Designing a nanobody against a Sel1 repeat-containing protein

A glutamate projects from a helix of the target, a Sel1 repeat-containing protein from Luteibacter, and meets side chains from all three binding loops of the starting nanobody. All structures are computed, and effects on binding are likewise estimated by computer rather than measured.

The target sequence: MRQSRRSISSGRARTILLTILLCLGVPALKAQDVQQPASPPSDEQLASAKCISGMEKFLPGEYFYCLAAQSYGENKHRYAEKFFKEAAGWASKPAQYVLGVMALNGDQQPVNRPLALAWFALASERHTPRFQAPYDELKGQLSPAELAKADDYLDSMKKTYADAVAGPRAEQRYGDGVRRLVGAAASGTYCMEGVRDASQLAGVGSMDAGTISSMTSSCVPSQVVVKYVDSKAADVFEGWSGHVSVGAIDVVQ

The starting nanobody: QVQLQESGGGLVQPGSSLRLSCAASGFTFSNHNMHWVRQAPGKGPEWVSIILGDGSYTNYATSVKGRFSISRDNPSKTLYLQMNSLRPEDSAVYYCARFSPRIIFFASLEQLFGYRGQGTQVTVSS

This is the structural model for those sequences.
């Protein structure tokens, strides 16, 4: 009786079906082509973003980016722009990129290619491939007069948004938040509103979805919060070689 | 139905040269800036180079600058990447790609280059 389940279900039936499909030249086999168009998130997907209140004490750039994306999905583009600028001031490179695209497309403003290039310059200052490409794409299209204007924008905007200014501030906020949380780790929990979905934290640490789903409040074990925040911070600061060497932060040379 | 087909990859020794080609169809090639992107096993994709539609501007990732040269032939709708002084770290699948300006959010490199071919393998043996 054991023999029939293994022999029938796994081996020959799949092989025969695949052979028949290949012999018929089914177009679905060409879907193994690595070229697939990227699908942008829908407004509904953006609007459904769950922004974890309390994250701004560690990674305000991530928190405000989430609020911006949510507002954008709700067709509140003016609020989205304000939240993107807040995130950009906390060294969020994705936020700086989106502000550049909004300027390029004339979203809630006239088309402004020099301003878009200034945002892309800031977004690409860590040389991450996904931001370098948009910068070079636009830079190559601008006239010398437009490039000069982009330089003027960039010189003004560096004072707020460049990693030399915003990076240390963001890193200090993260470090202070984690140090404060670790100092309270013996107390056991940290309350973060909006943590009602087990999947929000399921991919970090050893906390399982059942534990999260049984919680009666938005409070989770502090060490789960630390692991989650540290995982996000690794992405946020990736590629930034200008980290300030301040005591407890040892990712800087 | 944008179509891009890379070719010219292979197995070579360090210090060697290779010339990659990309045949384009399904769009007005000369109206579009073209890029090379590469992806090594177990790593995220890496942008390599850009050339404008008219060929008047090129740029390169720091890791390849001075060694690689991008060019295009608009009449034949062909993009090229001349790779000199190849190193083991240049081993990757190389894609020619067209930038997608509609991507607003959550850009991964794949999303920015939704129009790319199947790639061509370059392996530089140590």
């Amino acid at each position: 009786m054991r023999q029939s389940r293994r022999s029938i279900s796994s081996g020959r039936a799949r092989t025969i079906l695949l052979t028949i499909l290949l012999c018929l030249g089914v177009p679905a086999l060409k879907a193994q082509d690595v070229q697939q168009p990227a699908s942008p998130p829908s407004d509904e997907q953006l609007a459904s973003a769950k922004c974890i209140s309390g994250m701004e004490k560690f990674l305000p750039g991530e928190y405000f980016y989430c609020l911006a994306a949510q507002s954008y999905g709700e067709n509140k583009h003016r609020y989205a722009e304000k939240f993107f600028k807040e995130a950009a001031g906390w060294a969020s490179k994705p936020a700086q990129y989106v502000l550049g695209v909004m300027a390029l497309n004339g979203d809630q403003q006239p088309v402004n290619r020099p301003l878009a290039l200034a945002w892309f310059a800031l977004a690409s200052e860590r040389h991450t491939p996904r931001f370098q490409a948009p910068y070079d794409e636009l830079k190559g299209q601008l006239s010398p007069a437009e490039l000069a204007k982009a330089d003027d924008y960039l010189d003004s905007m560096k004072k707020t948004y460049a990693d030399a200014v915003a990076g240390p501030r963001a890193e200090q906020r993260y470090g202070d938040g984690v140090r404060r949380l670790v100092g309270a780790a013996a107390s056991g929990t940290y309350c973060m509103e909006g943590v009602r979905d087990a999947s929000q934290l399921a991919g970090v640490g050893s906390m399982d979805a059942g534990t999260i789903s049984s919680m009666t409040s938005s409070c989770v074990p502090s060490q789960v919060v630390v692991k989650y925040v540290d995982s996000k911070a690794a992405d946020v600061f990736e590629g930034w070689s200008g980290h300030v060497s301040v005591g407890a932060i040892d990712v800087v040379q | 139905q944008v179509q891009l087909q890379e070719s010219g990859g292979g197995l070579v020794q360090p210090g060697s040269s290779l010339r990659l080609s990309c045949a384009a169809s399904g769009f007005t090639f000369s109206n579009h800036n073209m890029h090379w992107v590469r992806q090594a096993p177990g790593k995220g994709p890496e942008w390599v180079s850009i050339i404008l539609g008219d060929g008047s501007y090129t740029n390169y990732a720091t890791s390849v600058k001075g060694r690689f040269s991008i060019s295009r032939d608009n009449p034949s709708k062909t993009l090229y990447l001349q790779m000199n002084s190849l190193r083991p770290e240049d081993s990757a699948v190389y894609y020619c790609a067209r930038f997608s300006p509609r991507i607003i959010f959550f850009a991964s490199l794949e999303q920015l280059f939704g129009y790319r071919g199947q790639g061509t393998q370059v392996t530089v043996s140590s």

Numbering runs sequentially along each chain, not by an antibody scheme. The glutamate is target E137, and its neighbour D136 faces the nanobody's CDR2, while CDR3 extends to a largely nonpolar surface around target Y72, V98 and V101. Each round makes one mutation in the current lead, the best nanobody so far, and compares the two.

What happens in the first round, when I104R puts arginine in place of a CDR3 isoleucine resting against target Y72, V98 and V101? Predicted affinity rises, and this variant becomes the current lead. The nanobody settles differently, giving up those contacts, and the backbone hydrogen bond to target Y97 passes from its I103 to R104. The gain may come from this repositioning of the loop, since the arginine forms no steady salt bridge.

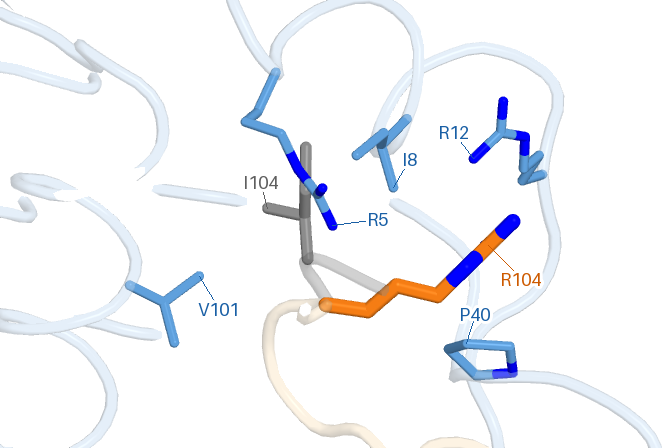
I104R near target P40 and V101, with the old binder laid onto the new pose, the old side chain gray, the new one orange and target residues blue. These views use one predicted model apiece and draw its polar contacts as dashes; the text goes by what most predictions agree on, which may be fewer bonds.

How does L52S fare, exchanging a CDR2 leucine that touches target G140 for serine? It is predicted to be beneficial and is carried forward. Serine still meets G140, and in the adjusted pose nanobody Y57 does too, while nanobody N33 gains a hydrogen bond to the backbone of target E137. Glycine leaves the helix backbone exposed, so a small residue opposite it probably allows a closer approach.

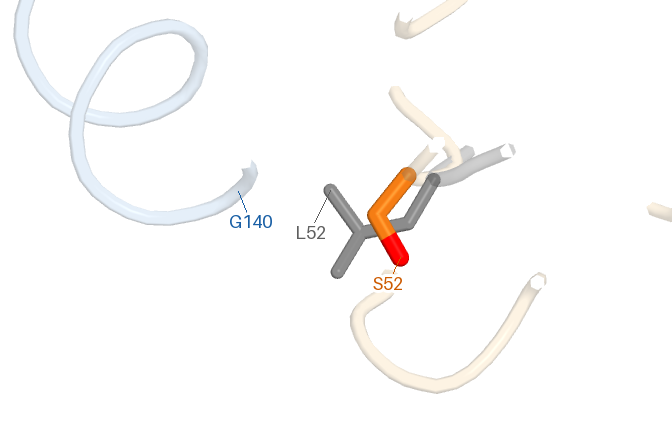
L52S shown with target G140.

What does I50Y do to a CDR2 position where isoleucine lies against target D136? Predicted affinity falls sharply, so isoleucine stays. The tyrosine keeps that contact and adds a hydrogen bond to the D136 backbone, but the nanobody moves, and its S52 and Y57 both lose target G140. The larger ring seems to wedge CDR2 away from the helix, at a cost the new bond cannot repay.

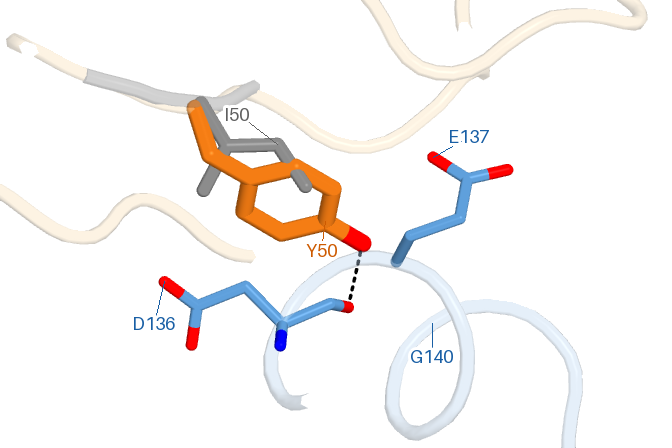
I50Y with target D136, E137 and G140, the old binder superimposed on the new pose.

In CDR1, N33 hydrogen-bonds to the side chain and backbone of target E137 and touches target G140, so what follows from N33F? The mutation is predicted to be deleterious and is dropped. Phenylalanine lies along target E137, G140 and Q141 without hydrogen bonding, and nanobody S52 parts from G140. A bulky nonpolar ring is probably a poor neighbour for the glutamate's charge, and it may also crowd the helix.

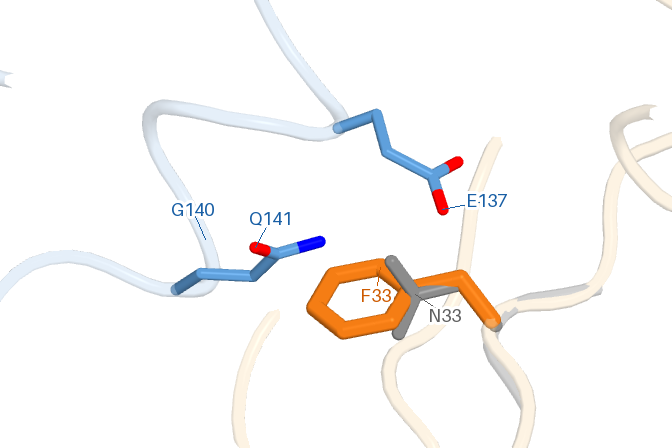
N33F with target E137, G140 and Q141, the old binder superimposed on the new pose.

What is the effect of Y57H, where the CDR2 tyrosine hydrogen-bonds to target D136 and lies across it and target K139 and G140? Predicted affinity is about the same, and the current lead keeps tyrosine. Histidine preserves the hydrogen bond and the contacts with K139 and G140 despite a change in pose. Either polar ring appears able to do this job.

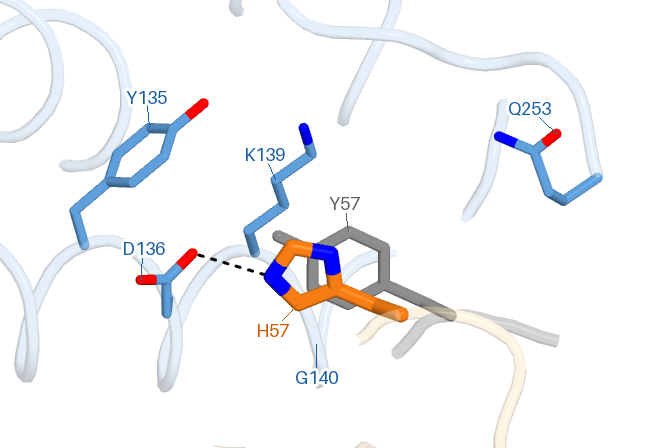
Y57H beside target D136, K139 and G140.

How does CDR3 respond to F105P, which replaces a phenylalanine now touching target Y72, V101 and M102? Predicted affinity rises, and proline joins the current lead. It sits against target Y72, V98 and V101, and as the pose changes, the neighbouring nanobody residue F106 gains target A69, Y72 and F84. Proline restricts the backbone and takes up less room, either of which could help seat the adjacent ring in this nonpolar pocket.

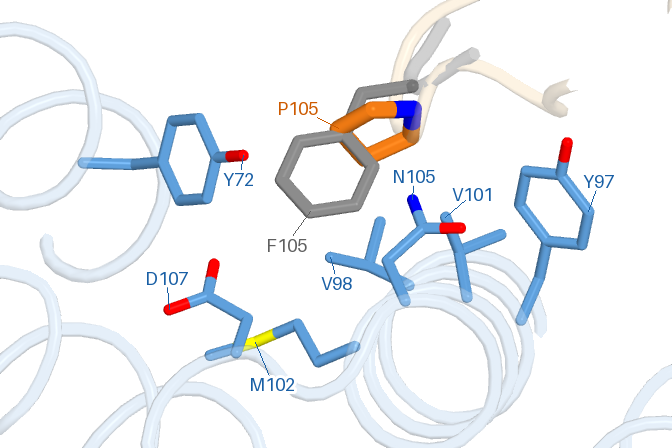
F105P among target Y72, V98, V101 and M102.

Does reversing a charge with E110R matter, at a CDR3 glutamate that has no stable contact with the target? The mutation is predicted to be neutral and is not kept. The nanobody shifts, but arginine only grazes target Q35 and P37. This position probably faces mostly solvent, where neither charge has a close partner.

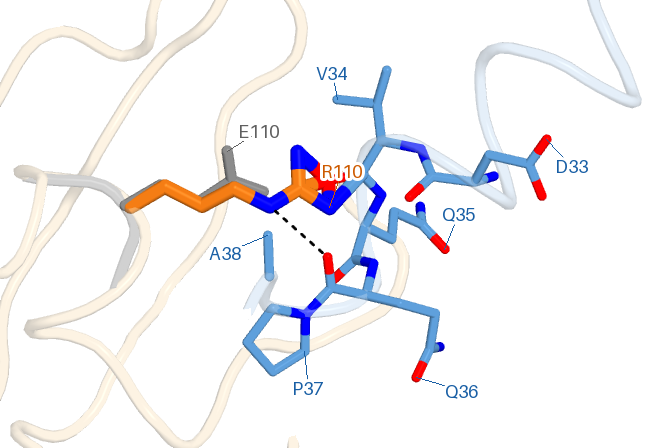
E110R near target Q35 and P37, the old binder superimposed on the new pose.

What comes of F106I, at the CDR3 phenylalanine surrounded by target P41, L46, A69, Y72, F84 and V98? Predicted affinity falls, and phenylalanine is retained. Isoleucine reaches only L46 and A69, and the altered pose also separates nanobody I103 from target L104 and nanobody R104 from target Y97. Being hydrophobic is apparently not enough here, as the smaller, branched side chain cannot span the pocket the way the ring does.

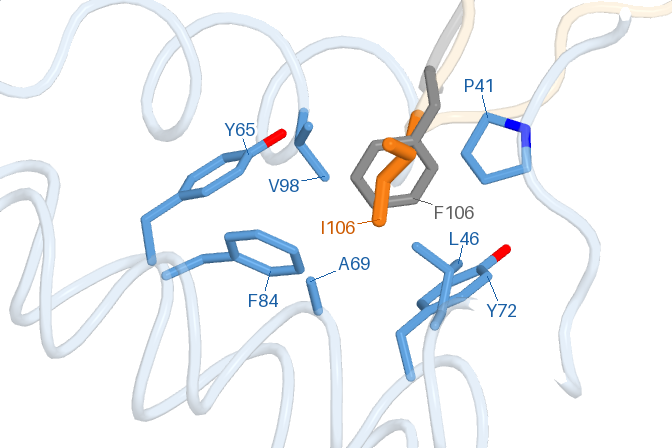
F106I with target P41, L46, A69, Y72, F84 and V98.

What about N33S, which puts serine in place of the CDR1 asparagine bonded to target E137? This round leaves predicted affinity essentially unchanged, and asparagine remains. Serine makes only glancing contact with E137, yet the pose holds. The asparagine's hydrogen bonds therefore look dispensable, which suggests that the trouble with phenylalanine lies in its bulk or nonpolar character more than in the missing bonds.

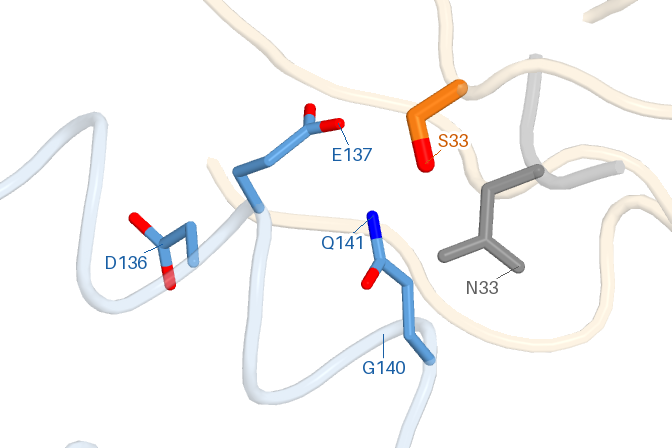
N33S beside target D136, E137, G140 and Q141.

How does F99N affect a CDR3 position whose ring covers target A133, P134 and E137? It is predicted to be deleterious, so the current lead stands. Asparagine holds on to E137 alone, and with the change in pose nanobody R104 loses its backbone bond to target Y97. Alanine and proline offer a nonpolar patch, which a short polar side chain probably leaves uncovered.

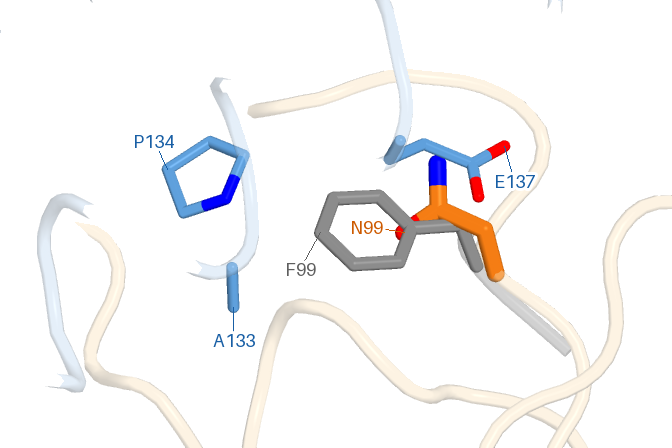
F99N with target A133, P134 and E137.

And what if F99D replaces that same ring over target A133, P134 and E137 with aspartate? Predicted affinity falls steeply, and phenylalanine again stays. The contacts with A133 and P134 disappear as before, but now a negative charge sits close to E137, and nanobody I103 loses its backbone hydrogen bond to target N105. Because aspartate and asparagine are nearly the same size, charge repulsion is the likely source of the extra penalty.

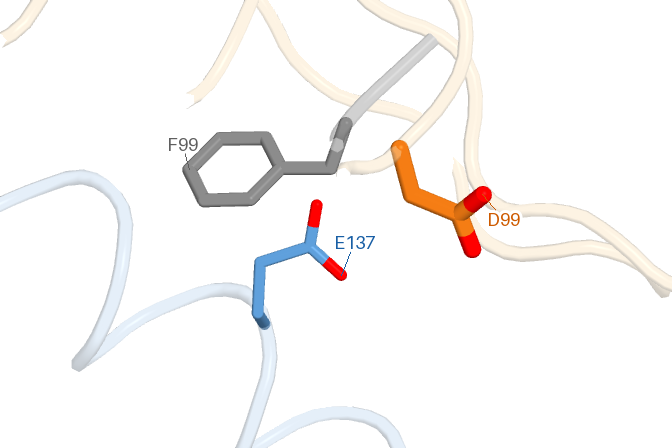
F99D beside target E137, the old binder superimposed on the new pose.

What does L112Y bring to CDR3, where leucine touches target P134? The mutation is predicted to be neutral and is not adopted. Tyrosine hydrogen-bonds to target Y97 and the backbone of target R130, and lies against both as well as target A133 and P134. These richer contacts do not explain the flat result, a reminder that a busier interface need not be a better one.

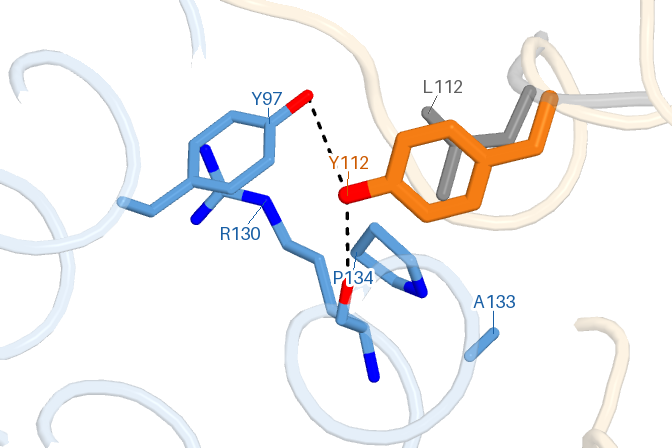
L112Y among target Y97, R130, A133 and P134.

How does the loop take E110P, a proline in place of the CDR3 glutamate that lacks a steady partner? Predicted affinity hardly moves, and the current lead is unchanged. The pose adjusts, with proline just brushing target P37. Together with the arginine result, this suggests a peripheral position that tolerates very different side chains.

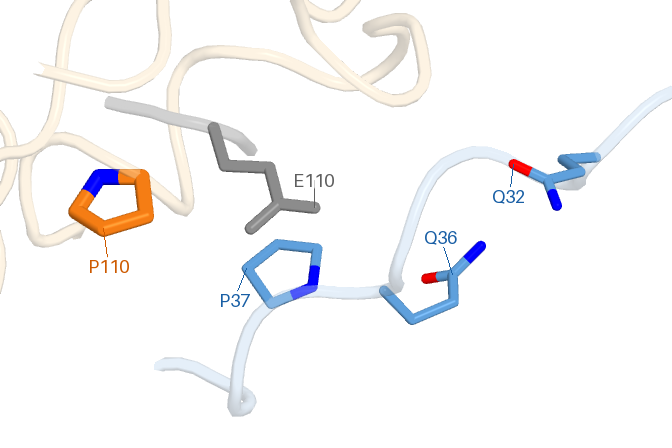
E110P near target Q32, Q36 and P37.

What happens when R104V replaces the CDR3 arginine whose backbone bonds to target Y97? The change is predicted to be neutral, and arginine stays. Valine makes the same backbone bond in a shifted pose, so neither length nor positive charge seems necessary in the current lead. That fits a role for loop placement in the first round, although the contacts do not explain why isoleucine, so similar to valine, does less well in the starting design.

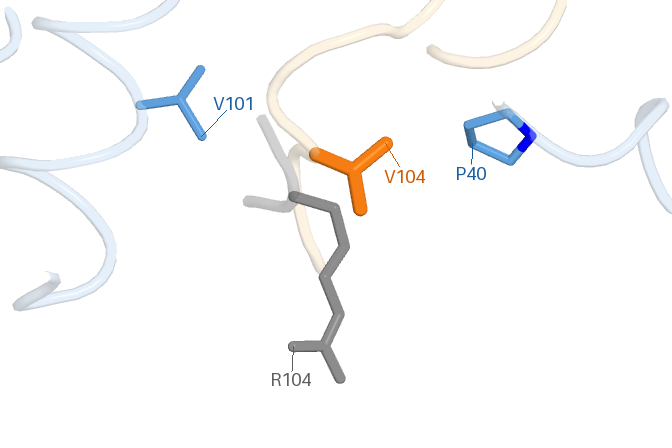
R104V with target P40 and V101.

What is the result of N59L, at a CDR2 asparagine that touches and hydrogen-bonds to target D136? Predicted affinity falls, and the mutation is set aside. Leucine scarcely reaches D136, nanobody Y57 no longer lies snugly against it, and nanobody S52 loses target G140. Leucine is similar in shape to asparagine but cannot donate a side-chain hydrogen bond, so the aspartate probably needs a polar partner here.

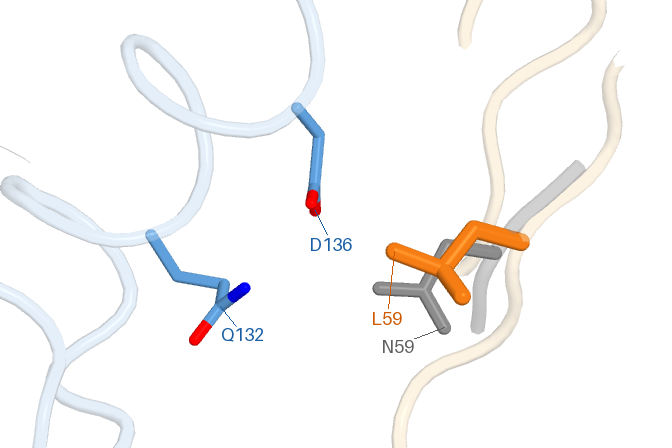
N59L beside target Q132 and D136.

How does L112E fare, placing an acid where the CDR3 leucine meets target P134? Predicted affinity stays about level, and leucine is kept. Glutamate finds no lasting contact with the target, and the backbone bond from nanobody R104 to target Y97 is lost. Position 112 seems to contribute little with any of the side chains tried, and that backbone bond does not appear essential by itself.

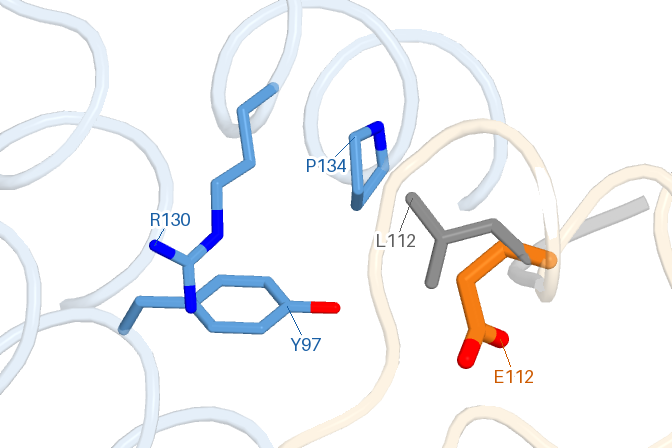
L112E with target Y97, R130 and P134.

The best design in the series carries I104R, L52S and F105P. Its predicted affinity is far above that of the start, and its interface is modelled with confidence.

Its sequence: QVQLQESGGGLVQPGSSLRLSCAASGFTFSNHNMHWVRQAPGKGPEWVSIISGDGSYTNYATSVKGRFSISRDNPSKTLYLQMNSLRPEDSAVYYCARFSPRIRPFASLEQLFGYRGQGTQVTVSS

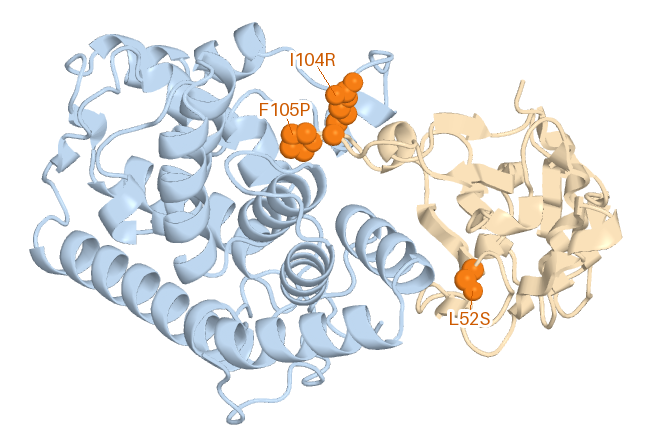
The whole final complex, with the target pale blue, the nanobody pale orange and the side chains that differ from the start as orange spheres.

Against this target, the predictions favor a binder that fits two different surfaces. Along the acidic helix, they favor a polar partner for target D136 at nanobody position 59, a hydrogen-bonding ring such as tyrosine or histidine at 57, and phenylalanine at 99 to cover target A133 and P134. Nearby side chains do best when modest in size, with serine at nanobody position 52, asparagine or serine at 33, and isoleucine preferred to tyrosine at 50. On the nonpolar surface, they favor phenylalanine at nanobody position 106, filling the pocket around target A69, Y72 and F84, with proline before it at 105 and either arginine or valine at 104.

The choices the predictions disfavor most are an acid at nanobody position 99, next to target E137, and a bulky ring at 50. They also argue against phenylalanine at 33, leucine at 59, asparagine at 99 and isoleucine at 106. Nanobody positions 110 and 112 accept varied chemistry, but none of the replacements tried there raises predicted affinity.